# Designing against a lysine beside an aromatic patch

The most distinctive residue at this site is a helical lysine. It sits next to a pair of phenylalanines, so a binder meets positive charge and greasy aromatic surface side by side. The target is the YHS domain-containing protein from Hyphomicrobiales, and the binder is a 79-residue minibinder built from helices. Everything said here about binding, structures and outcomes alike, is computed and has not been tested by experiment.

Target sequence: MSLVKQSRRFVLAGLAMGLAAAALPSQAAEDVSFNTTYGLALRGFDPVGYFTENRAVKGLPTITTTYKGAIYEFASDANKATFLANPEKYVPQFGGFCAWATSQGYKADIDPHAFAVNDGKLYVNFSSFFRDKFHEDLKNNTAKAEANWAKVRTLTEIAR

Starting binder sequence: SEEEIDEEFEELLENFSEDEQEEIEEIFEKVAEEQEGLPEIVVYYRASKSLKEFLKRRGINKKKTITRLTELFVEYQFA

The predicted pose of the binder on its target:
Amino acid sequence: MSLVKQSRRFVLAGLAMGLAAAALPSQAAEDVSFNTTYGLALRGFDPVGYFTENRAVKGLPTITTTYKGAIYEFASDANKATFLANPEKYVPQFGGFCAWATSQGYKADIDPHAFAVNDGKLYVNFSSFFRDKFHEDLKNNTAKAEANWAKVRTLTEIAR
Amino acid sequence: SEEEIDEEFEELLENFSEDEQEEIEEIFEKVAEEQEGLPEIVVYYRASKSLKEFLKRRGINKKKTITRLTELFVEYQFA
């Protein structure tokens, strides 16, 4: 099959389907601003490790803190102490939702390995493919995501 | 370019038998038909999920190839 022979976009008549509707059985309104699974941010990956090791570092369930309603796990007591000294430096931007999706006006989950640290800030994305799309026009996509965040943070639906 | 994307897509499909290629193409066509108006990530996820199920049913170990085919499909769909 050739994509050219099939149509440039595979645009066929189809059903408009809403975003995956299973809103997490989450708690009160502040849960919608943070991408957590039962309160756990970044699927348990260490937010400091992204900055110090430039890779996704798995945290330990025995080394944790809660910050603004989200639980963060750390790979070491040293990383936890670093976080506590300045949490806003290390928390992922856009509540830990996909940066690309935020730039497009919606919420999506993330792969903890699909990250970038840009200008001292942590961004996470749905996959490396969407991280790379975000970076194809980094300045513009960052600005779009920042402009969209006030509205996006209030959305209850998360693309899955 | 769209031509470069199409060339890579066809090259990757050559890693599969004719029957397998037909099933892969049917999966993409169904996703395209059913996903009009959906966000790019939702379309990516649905195609990826269907193709991973295809690999499992057929006992094929070509996850990287399927991932790249899905990326190319989405790139075309939302270009």

The lysine is K133 of the target, and its aromatic neighbors are F129 and F130. Close by lie W100, A101, Y106, A108 and F126, with A159 and R160 at the chain's end. In the starting design, binder helix 3 covers much of this surface: E40 pairs with K133, I41 packs among Y106, A108, F126 and F130, and Y44 rests on the phenylalanines. Helices 1 and 2 reach the target's N-terminal segment, M1 to V4.

Each round edits the best design so far, called the reference. It begins as the starting design and changes only when a round improves on it.

## K133, M1 and the Y106 pocket

Round 1 makes the edit E to F at position 40, on binder helix 3. Predicted affinity is much lower, and the reference stays. E40 forms a salt bridge with target K133 and also packs on F130. The modelled placement of F40 is too uncertain to read contacts from. Phenylalanine could suit the aromatic neighbors, but it has no charge to offer the lysine, which probably explains the loss.

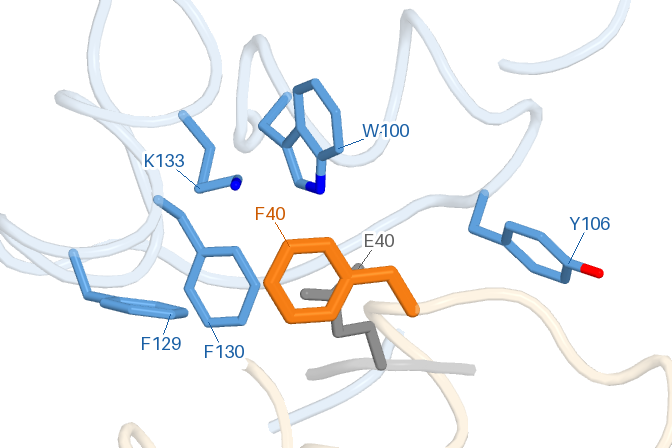
Binder edit E40F, with the old side chain in gray, the new one in orange and target residues W100, Y106, F129, F130 and K133 in blue. These views use one predicted model apiece and draw its polar contacts as dashes; the discussion ignores those that don't recur across predictions.

Round 2 changes E to V at position 25, on helix 2. The edit is predicted to destabilize the complex, so the reference is kept. E25 hydrogen-bonds to the backbone of target M1 and packs against that residue. V25 has no reliably modelled position. Valine's side chain cannot hydrogen-bond, and losing that link may be the cost.

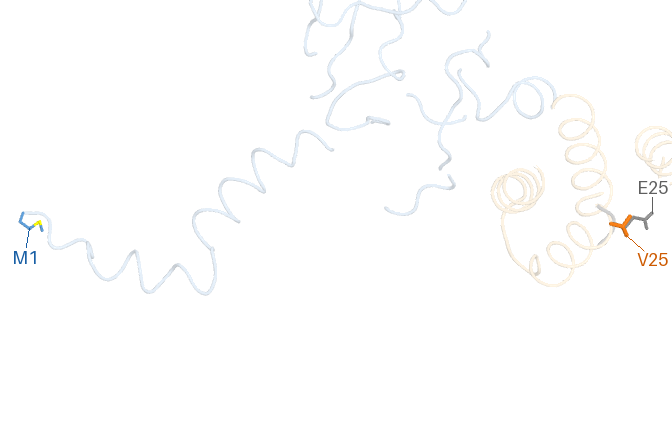
Binder edit E25V beside target residue M1.

Round 3 pairs E to K at position 34, on helix 2, with I to M at position 41, on helix 3. The predicted effect is negative, and neither edit is carried forward. E34 only grazes target M17, whereas I41 sits among Y106, A108, F126 and F130. Neither new side chain is placed with confidence. I41 has more contact to lose, but this round cannot divide the blame.

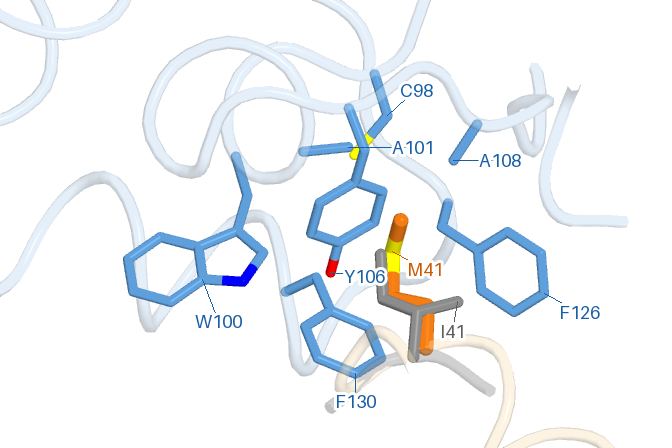
Binder edit I41M near target residues C98, W100, A101, Y106, A108, F126 and F130.

## R160 and the N-terminal segment

Round 4 combines L to K at position 38, in the loop before helix 3, with Y to D at position 45, on helix 3. Predicted affinity is higher, and the double edit becomes the reference. L38 makes only slight contact with target M17, and K38 has no steady contact. Y45 packs on R160, while D45 packs on F126. Elsewhere, binder F28 gains contact with target F10. Lysine may simply be more at ease than leucine where little target surface covers it, but the two edits are not separated.

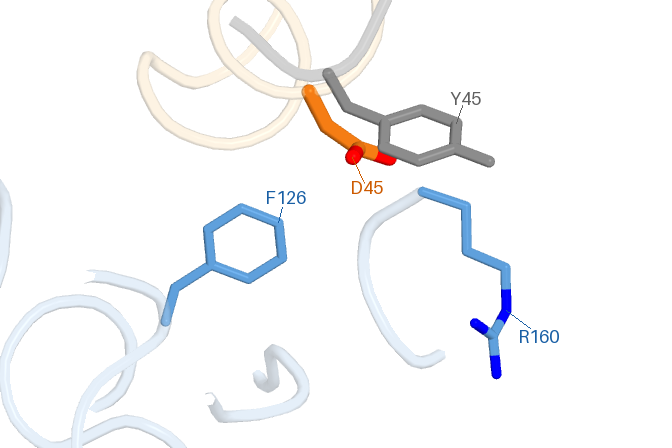
Binder edit Y45D near target residues F126 and R160.

Round 5 brings E to M at position 10, on helix 1, and E to V at position 33, on helix 2. Together they are predicted to destabilize the complex, and the reference holds. E10 packs on target M1 and S2 and hydrogen-bonds to the backbone of S2; E33 packs on L12. Both replacements lose steady contact as the pose shifts. D45 picks up R160, but D6 and E25 lose contacts along the N-terminal segment. The share of each edit stays open.

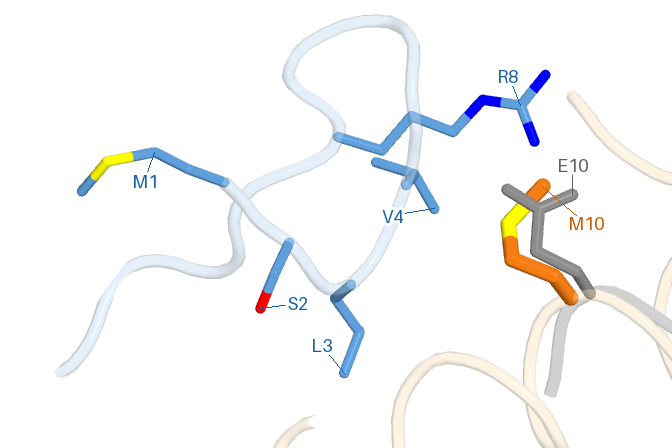
Binder edit E10M near target residues M1, S2, L3, V4 and R8.

## The phenylalanines and the Y106 pocket

Round 6 joins E to Y at position 40 with E to M at position 75, on helix 4. Predicted affinity is much lower, and both edits are dropped. E40 again holds its salt bridge with target K133 and packs on F130, while E75 packs on F129. Neither new residue has a dependable modelled position. Tyrosine, like the phenylalanine of round 1, lacks the negative charge that matches K133, a likely part of the loss. What M75 contributes is unknown.

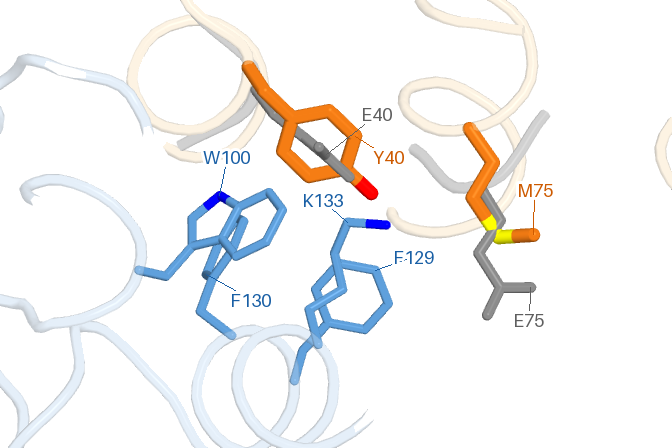
Binder edits E40Y and E75M near target residues W100, F129, F130 and K133.

Round 7 tests I to Y at position 41 by itself. The predicted effect is strongly negative, and the reference does not change. I41 now packs on target W100 as well as Y106, A108, F126 and F130. Y41 cannot be placed confidently. Tyrosine is bulkier than isoleucine and carries a polar hydroxyl, so it may fit this enclosed, mostly hydrophobic spot poorly.

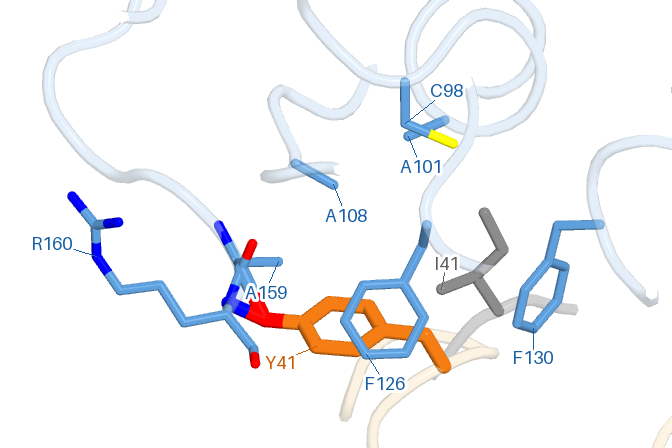
Binder edit I41Y near target residues C98, A101, A108, F126, F130, A159 and R160.

Round 8 makes E to M at position 33. Predicted affinity is essentially unchanged, and the reference stays. E33 packs on target L12; M33 keeps no steady contact. The pose shifts, and D6 and E10 each lose a hydrogen bond to the N-terminal backbone. Those losses bring no predicted penalty here, so the missing E10 bond alone is a doubtful explanation for round 5.

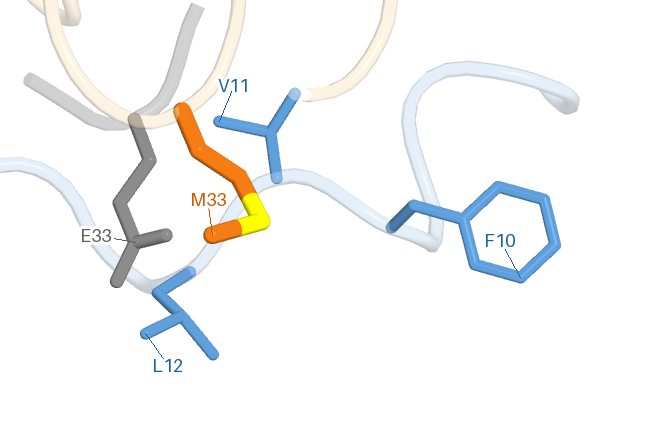
Binder edit E33M near target residues F10, V11 and L12.

Round 9 returns to position 40 with E to D. This edit is predicted to stabilize the complex, and it enters the reference. E40 packs on target F130 and K133 and bridges to the lysine. D40 still packs on F130 and hydrogen-bonds to W100 and Y106, although the salt bridge is not seen in this model. Aspartate keeps the negative charge on a shorter side chain, which may suit this crowded corner better.

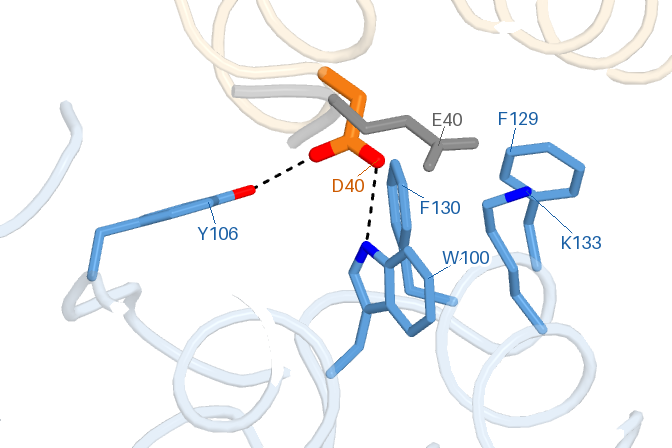
Binder edit E40D near target residues W100, Y106, F129, F130 and K133.

## M1, the pocket and the segment S2 to V4

Round 10 swaps E to R at position 25. There is no meaningful predicted change, so the edit is not adopted. E25 packs on target M1 in this reference, without the hydrogen bond it had at the start. R25 makes no steady contact, and D6 loses its packing on S2 and L3. With that hydrogen bond already gone, there may be less at position 25 to lose.

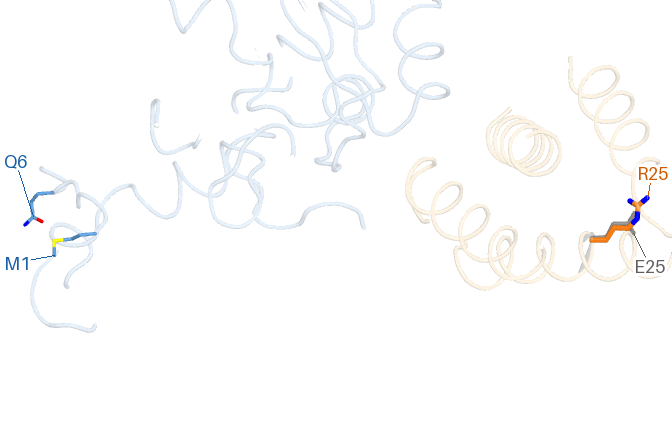
Binder edit E25R near target residues M1 and Q6.

Round 11 turns I to L at position 41. Predicted affinity is much lower, and isoleucine remains. L41 still packs on target Y106, A108, F126 and F130 but loses W100, while D6 loses contacts with S2 and L3. Leucine is as large and as greasy as isoleucine but branches differently, so side-chain shape probably matters here.

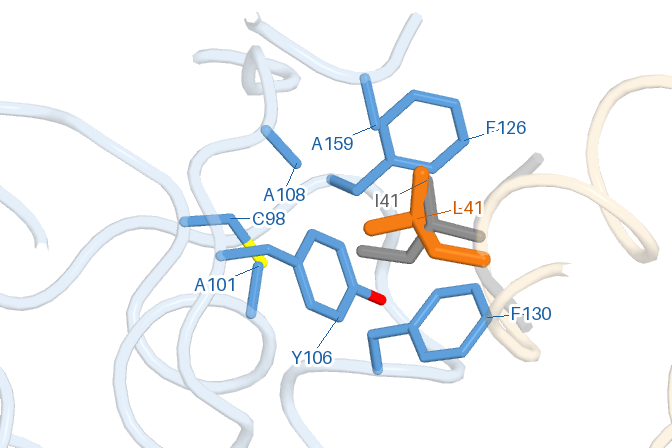
Binder edit I41L near target residues C98, A101, Y106, A108, F126, F130 and A159.

Round 12 sets D to E at position 6, on helix 1, beside P to T at position 39, in the loop before helix 3. The pair is predicted to destabilize the complex and is set aside. D6 packs on target S2, L3 and V4 and hydrogen-bonds to the backbone of L3 and V4; E6 keeps only packing on L3. P39 and T39 both pack on Y106, yet I41 loses W100. The cause could lie with either edit.

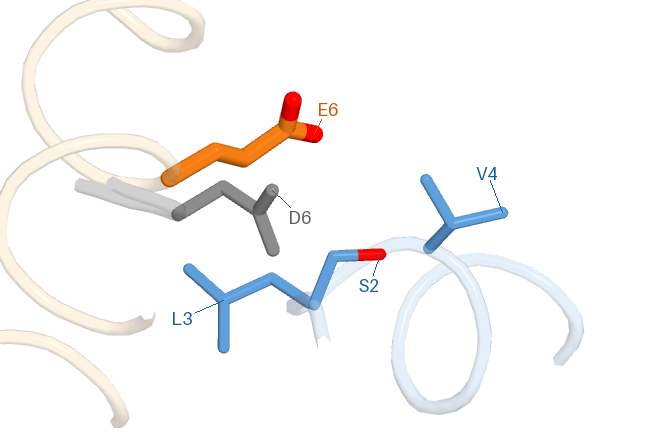
Binder edit D6E near target residues S2, L3 and V4.

Round 13 tries D to N at position 6 alone. The predicted effect is close to nil, and the reference is retained. All of D6's contacts with target S2, L3 and V4 disappear, and N6 gains no steady replacement. The interface evidently does not lean heavily on them in the model.

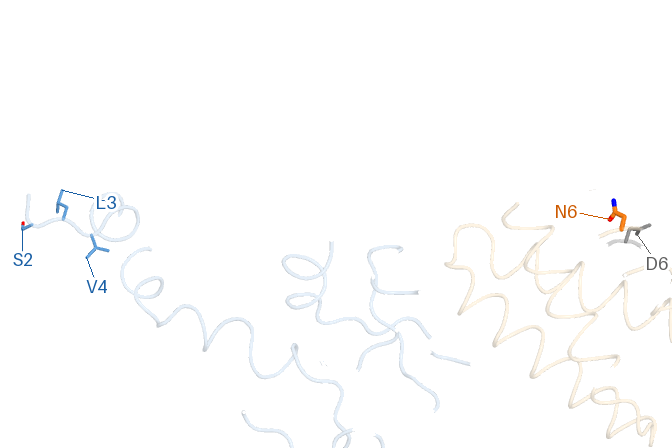
Binder edit D6N near target residues S2, L3 and V4.

Round 14 cuts I to A at position 5, on helix 1. The predicted effect is strongly negative, and I5 stays. I5 packs on target L3; A5 does not, and D6 lets go of S2 and L3. Since round 13 loses the D6 contacts at no predicted cost, the missing bulk at position 5 is the likelier problem.

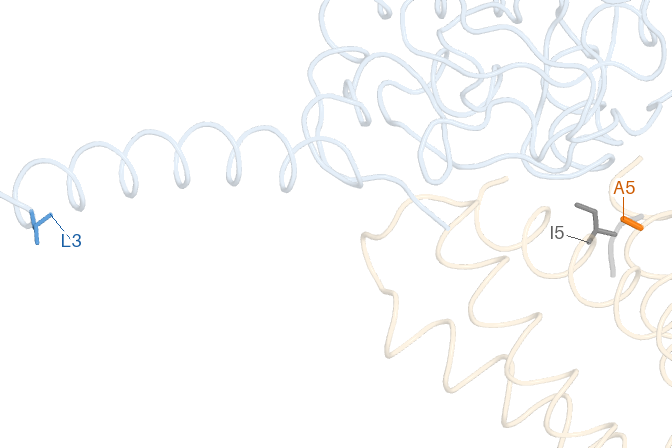
Binder edit I5A near target residue L3.

Round 15 couples F to M at position 9, on helix 1, with E to K at position 36, in the loop. Predicted affinity barely moves, and neither edit is kept. F9 packs on target L3, and E36 lightly touches A13 and L15. Neither replacement holds steady contact, and D6 again comes away from S2 and L3. The model seems tolerant of change here.

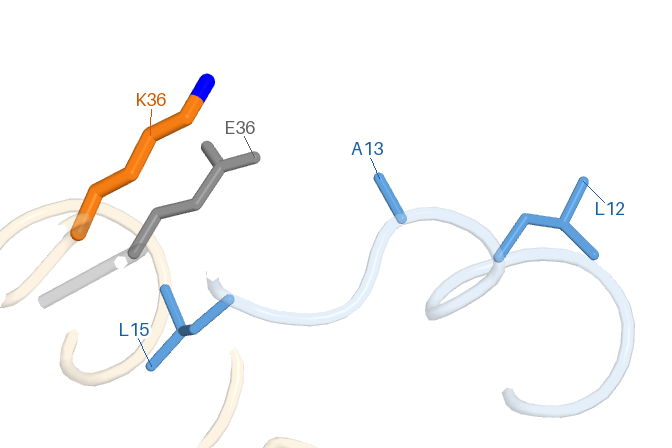
Binder edit E36K near target residues L12, A13 and L15.

## The W100 pocket and its surroundings

Round 16 puts I to M at position 41 without a partner. Predicted affinity is much lower, so the reference stands. M41 gains target C98 and A101 and keeps Y106, A108, F126 and F130, but loses W100. More neighbors do not make up for the change; methionine's longer, unbranched side chain may fill the space less well. This makes I41M a plausible contributor to round 3.

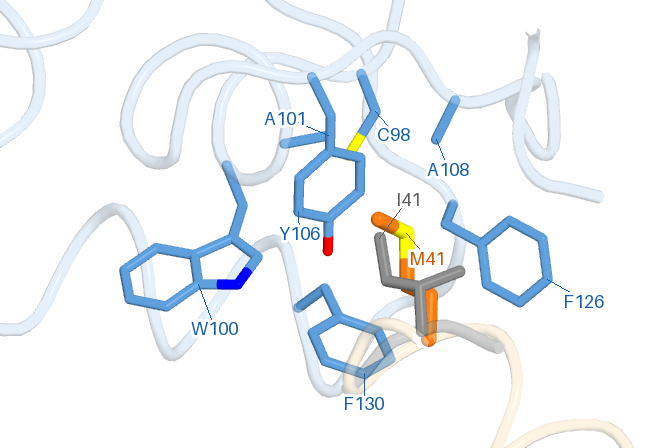
Binder edit I41M, without a second edit, near target residues C98, W100, A101, Y106, A108, F126 and F130.

Round 17 applies E to A at position 36 and P to N at position 39. The complex is predicted to be destabilized, and both edits are left out. E36's faint contact with target A13 and L15 vanishes, while N39 packs on Y106 just as P39 does. D6 and E25 also lose N-terminal contacts, but similar losses cost nothing in other rounds. The contacts do not settle the cause.

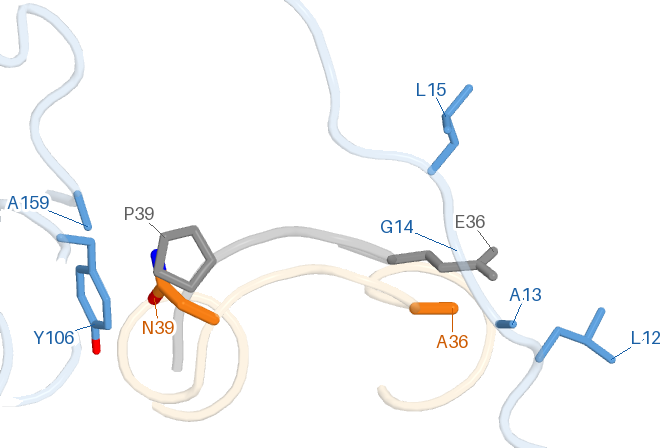
Binder edits E36A and P39N near target residues L12, A13, G14, L15, Y106 and A159.

Round 18 links D to S at position 45 with E to L at position 75. Predicted affinity is higher, and both edits join the reference. S45 packs on target F126 and A159, where D45 had only F126. L75 packs on F129, which E75 scarcely reached. D40 regains a salt bridge with K133, I41 adds A101 and V42 adds Y106, while D6 loses S2 and L3. Leucine is a natural hydrophobic partner for phenylalanine, though the gain belongs to the pair.

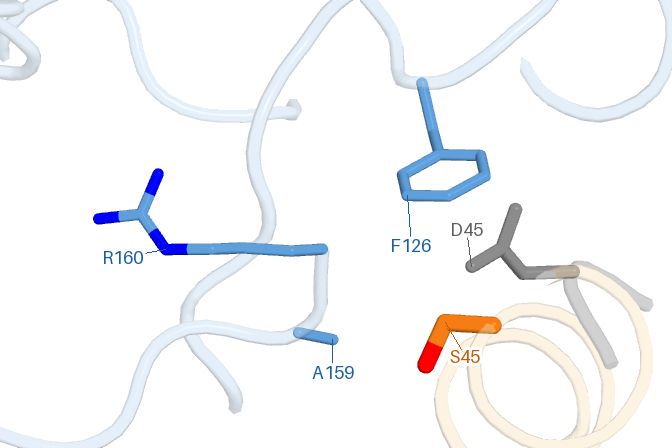
Binder edit D45S near target residues F126, A159 and R160.

Round 19 matches Y to W at position 44, on helix 3, with E to R at position 71, on helix 4. The predicted effect is negative, and the reference remains. W44 keeps target F126 and F130 and adds F129; R71 still packs on F129, as E71 did. The contacts therefore do not explain the drop, and the edits are not separated.

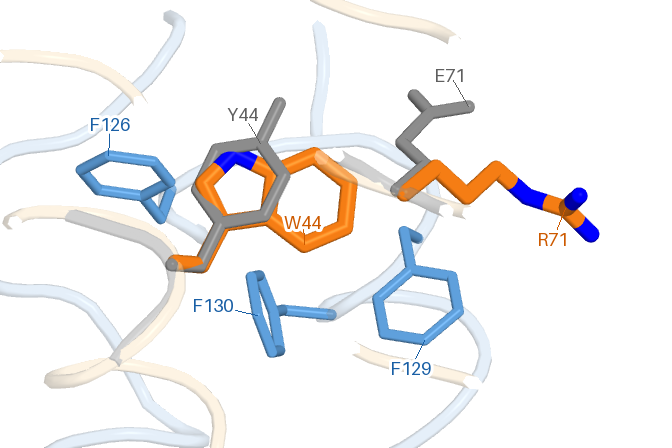
Binder edits Y44W and E71R near target residues F126, F129 and F130, with the old binder laid onto the new pose.

## The best design and what this target wants

The best design is the reference set in round 18. It carries L38K, E40D, Y45S and E75L relative to the start, and its predicted affinity is far higher.

Best binder sequence: SEEEIDEEFEELLENFSEDEQEEIEEIFEKVAEEQEGKPDIVVYSRASKSLKEFLKRRGINKKKTITRLTELFVLYQFA

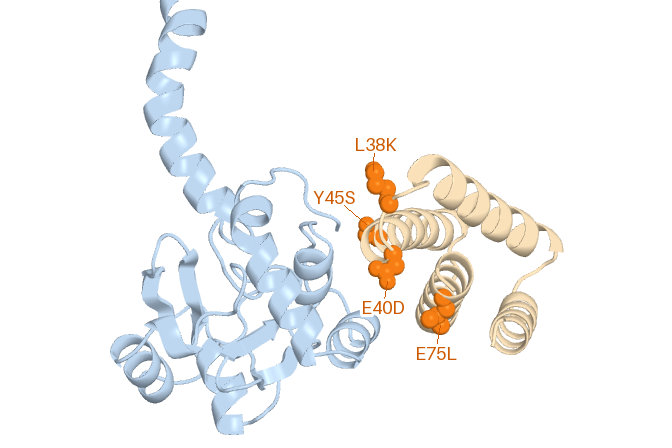
The whole complex, with the target in pale blue, the binder in pale orange and the side chains that differ from the start as orange spheres.

The predictions favor a binder that concentrates on the W100, F126, F130 and K133 surface. Position 40 wants a short acid: D40 bridges to K133 and hydrogen-bonds to W100, whereas the uncharged aromatics tried there fare much worse. Position 41 wants isoleucine. Leucine, methionine and tyrosine all lower predicted affinity, so greasiness alone is not enough.

Around these two, the evidence is softer. Small, polar S45 fits beside F126 and A159, and leucine at position 75 suits F129, but they arrived together. Y44 and P39 are best left alone for now, since their replacements appear only in losing pairs.

Along the N-terminal segment, the polar contacts of D6 look expendable, while I5 deserves to keep its bulk. The main things to avoid are removing the negative charge facing K133, reshaping the side chain at position 41, and judging an edit by how many neighbors it touches.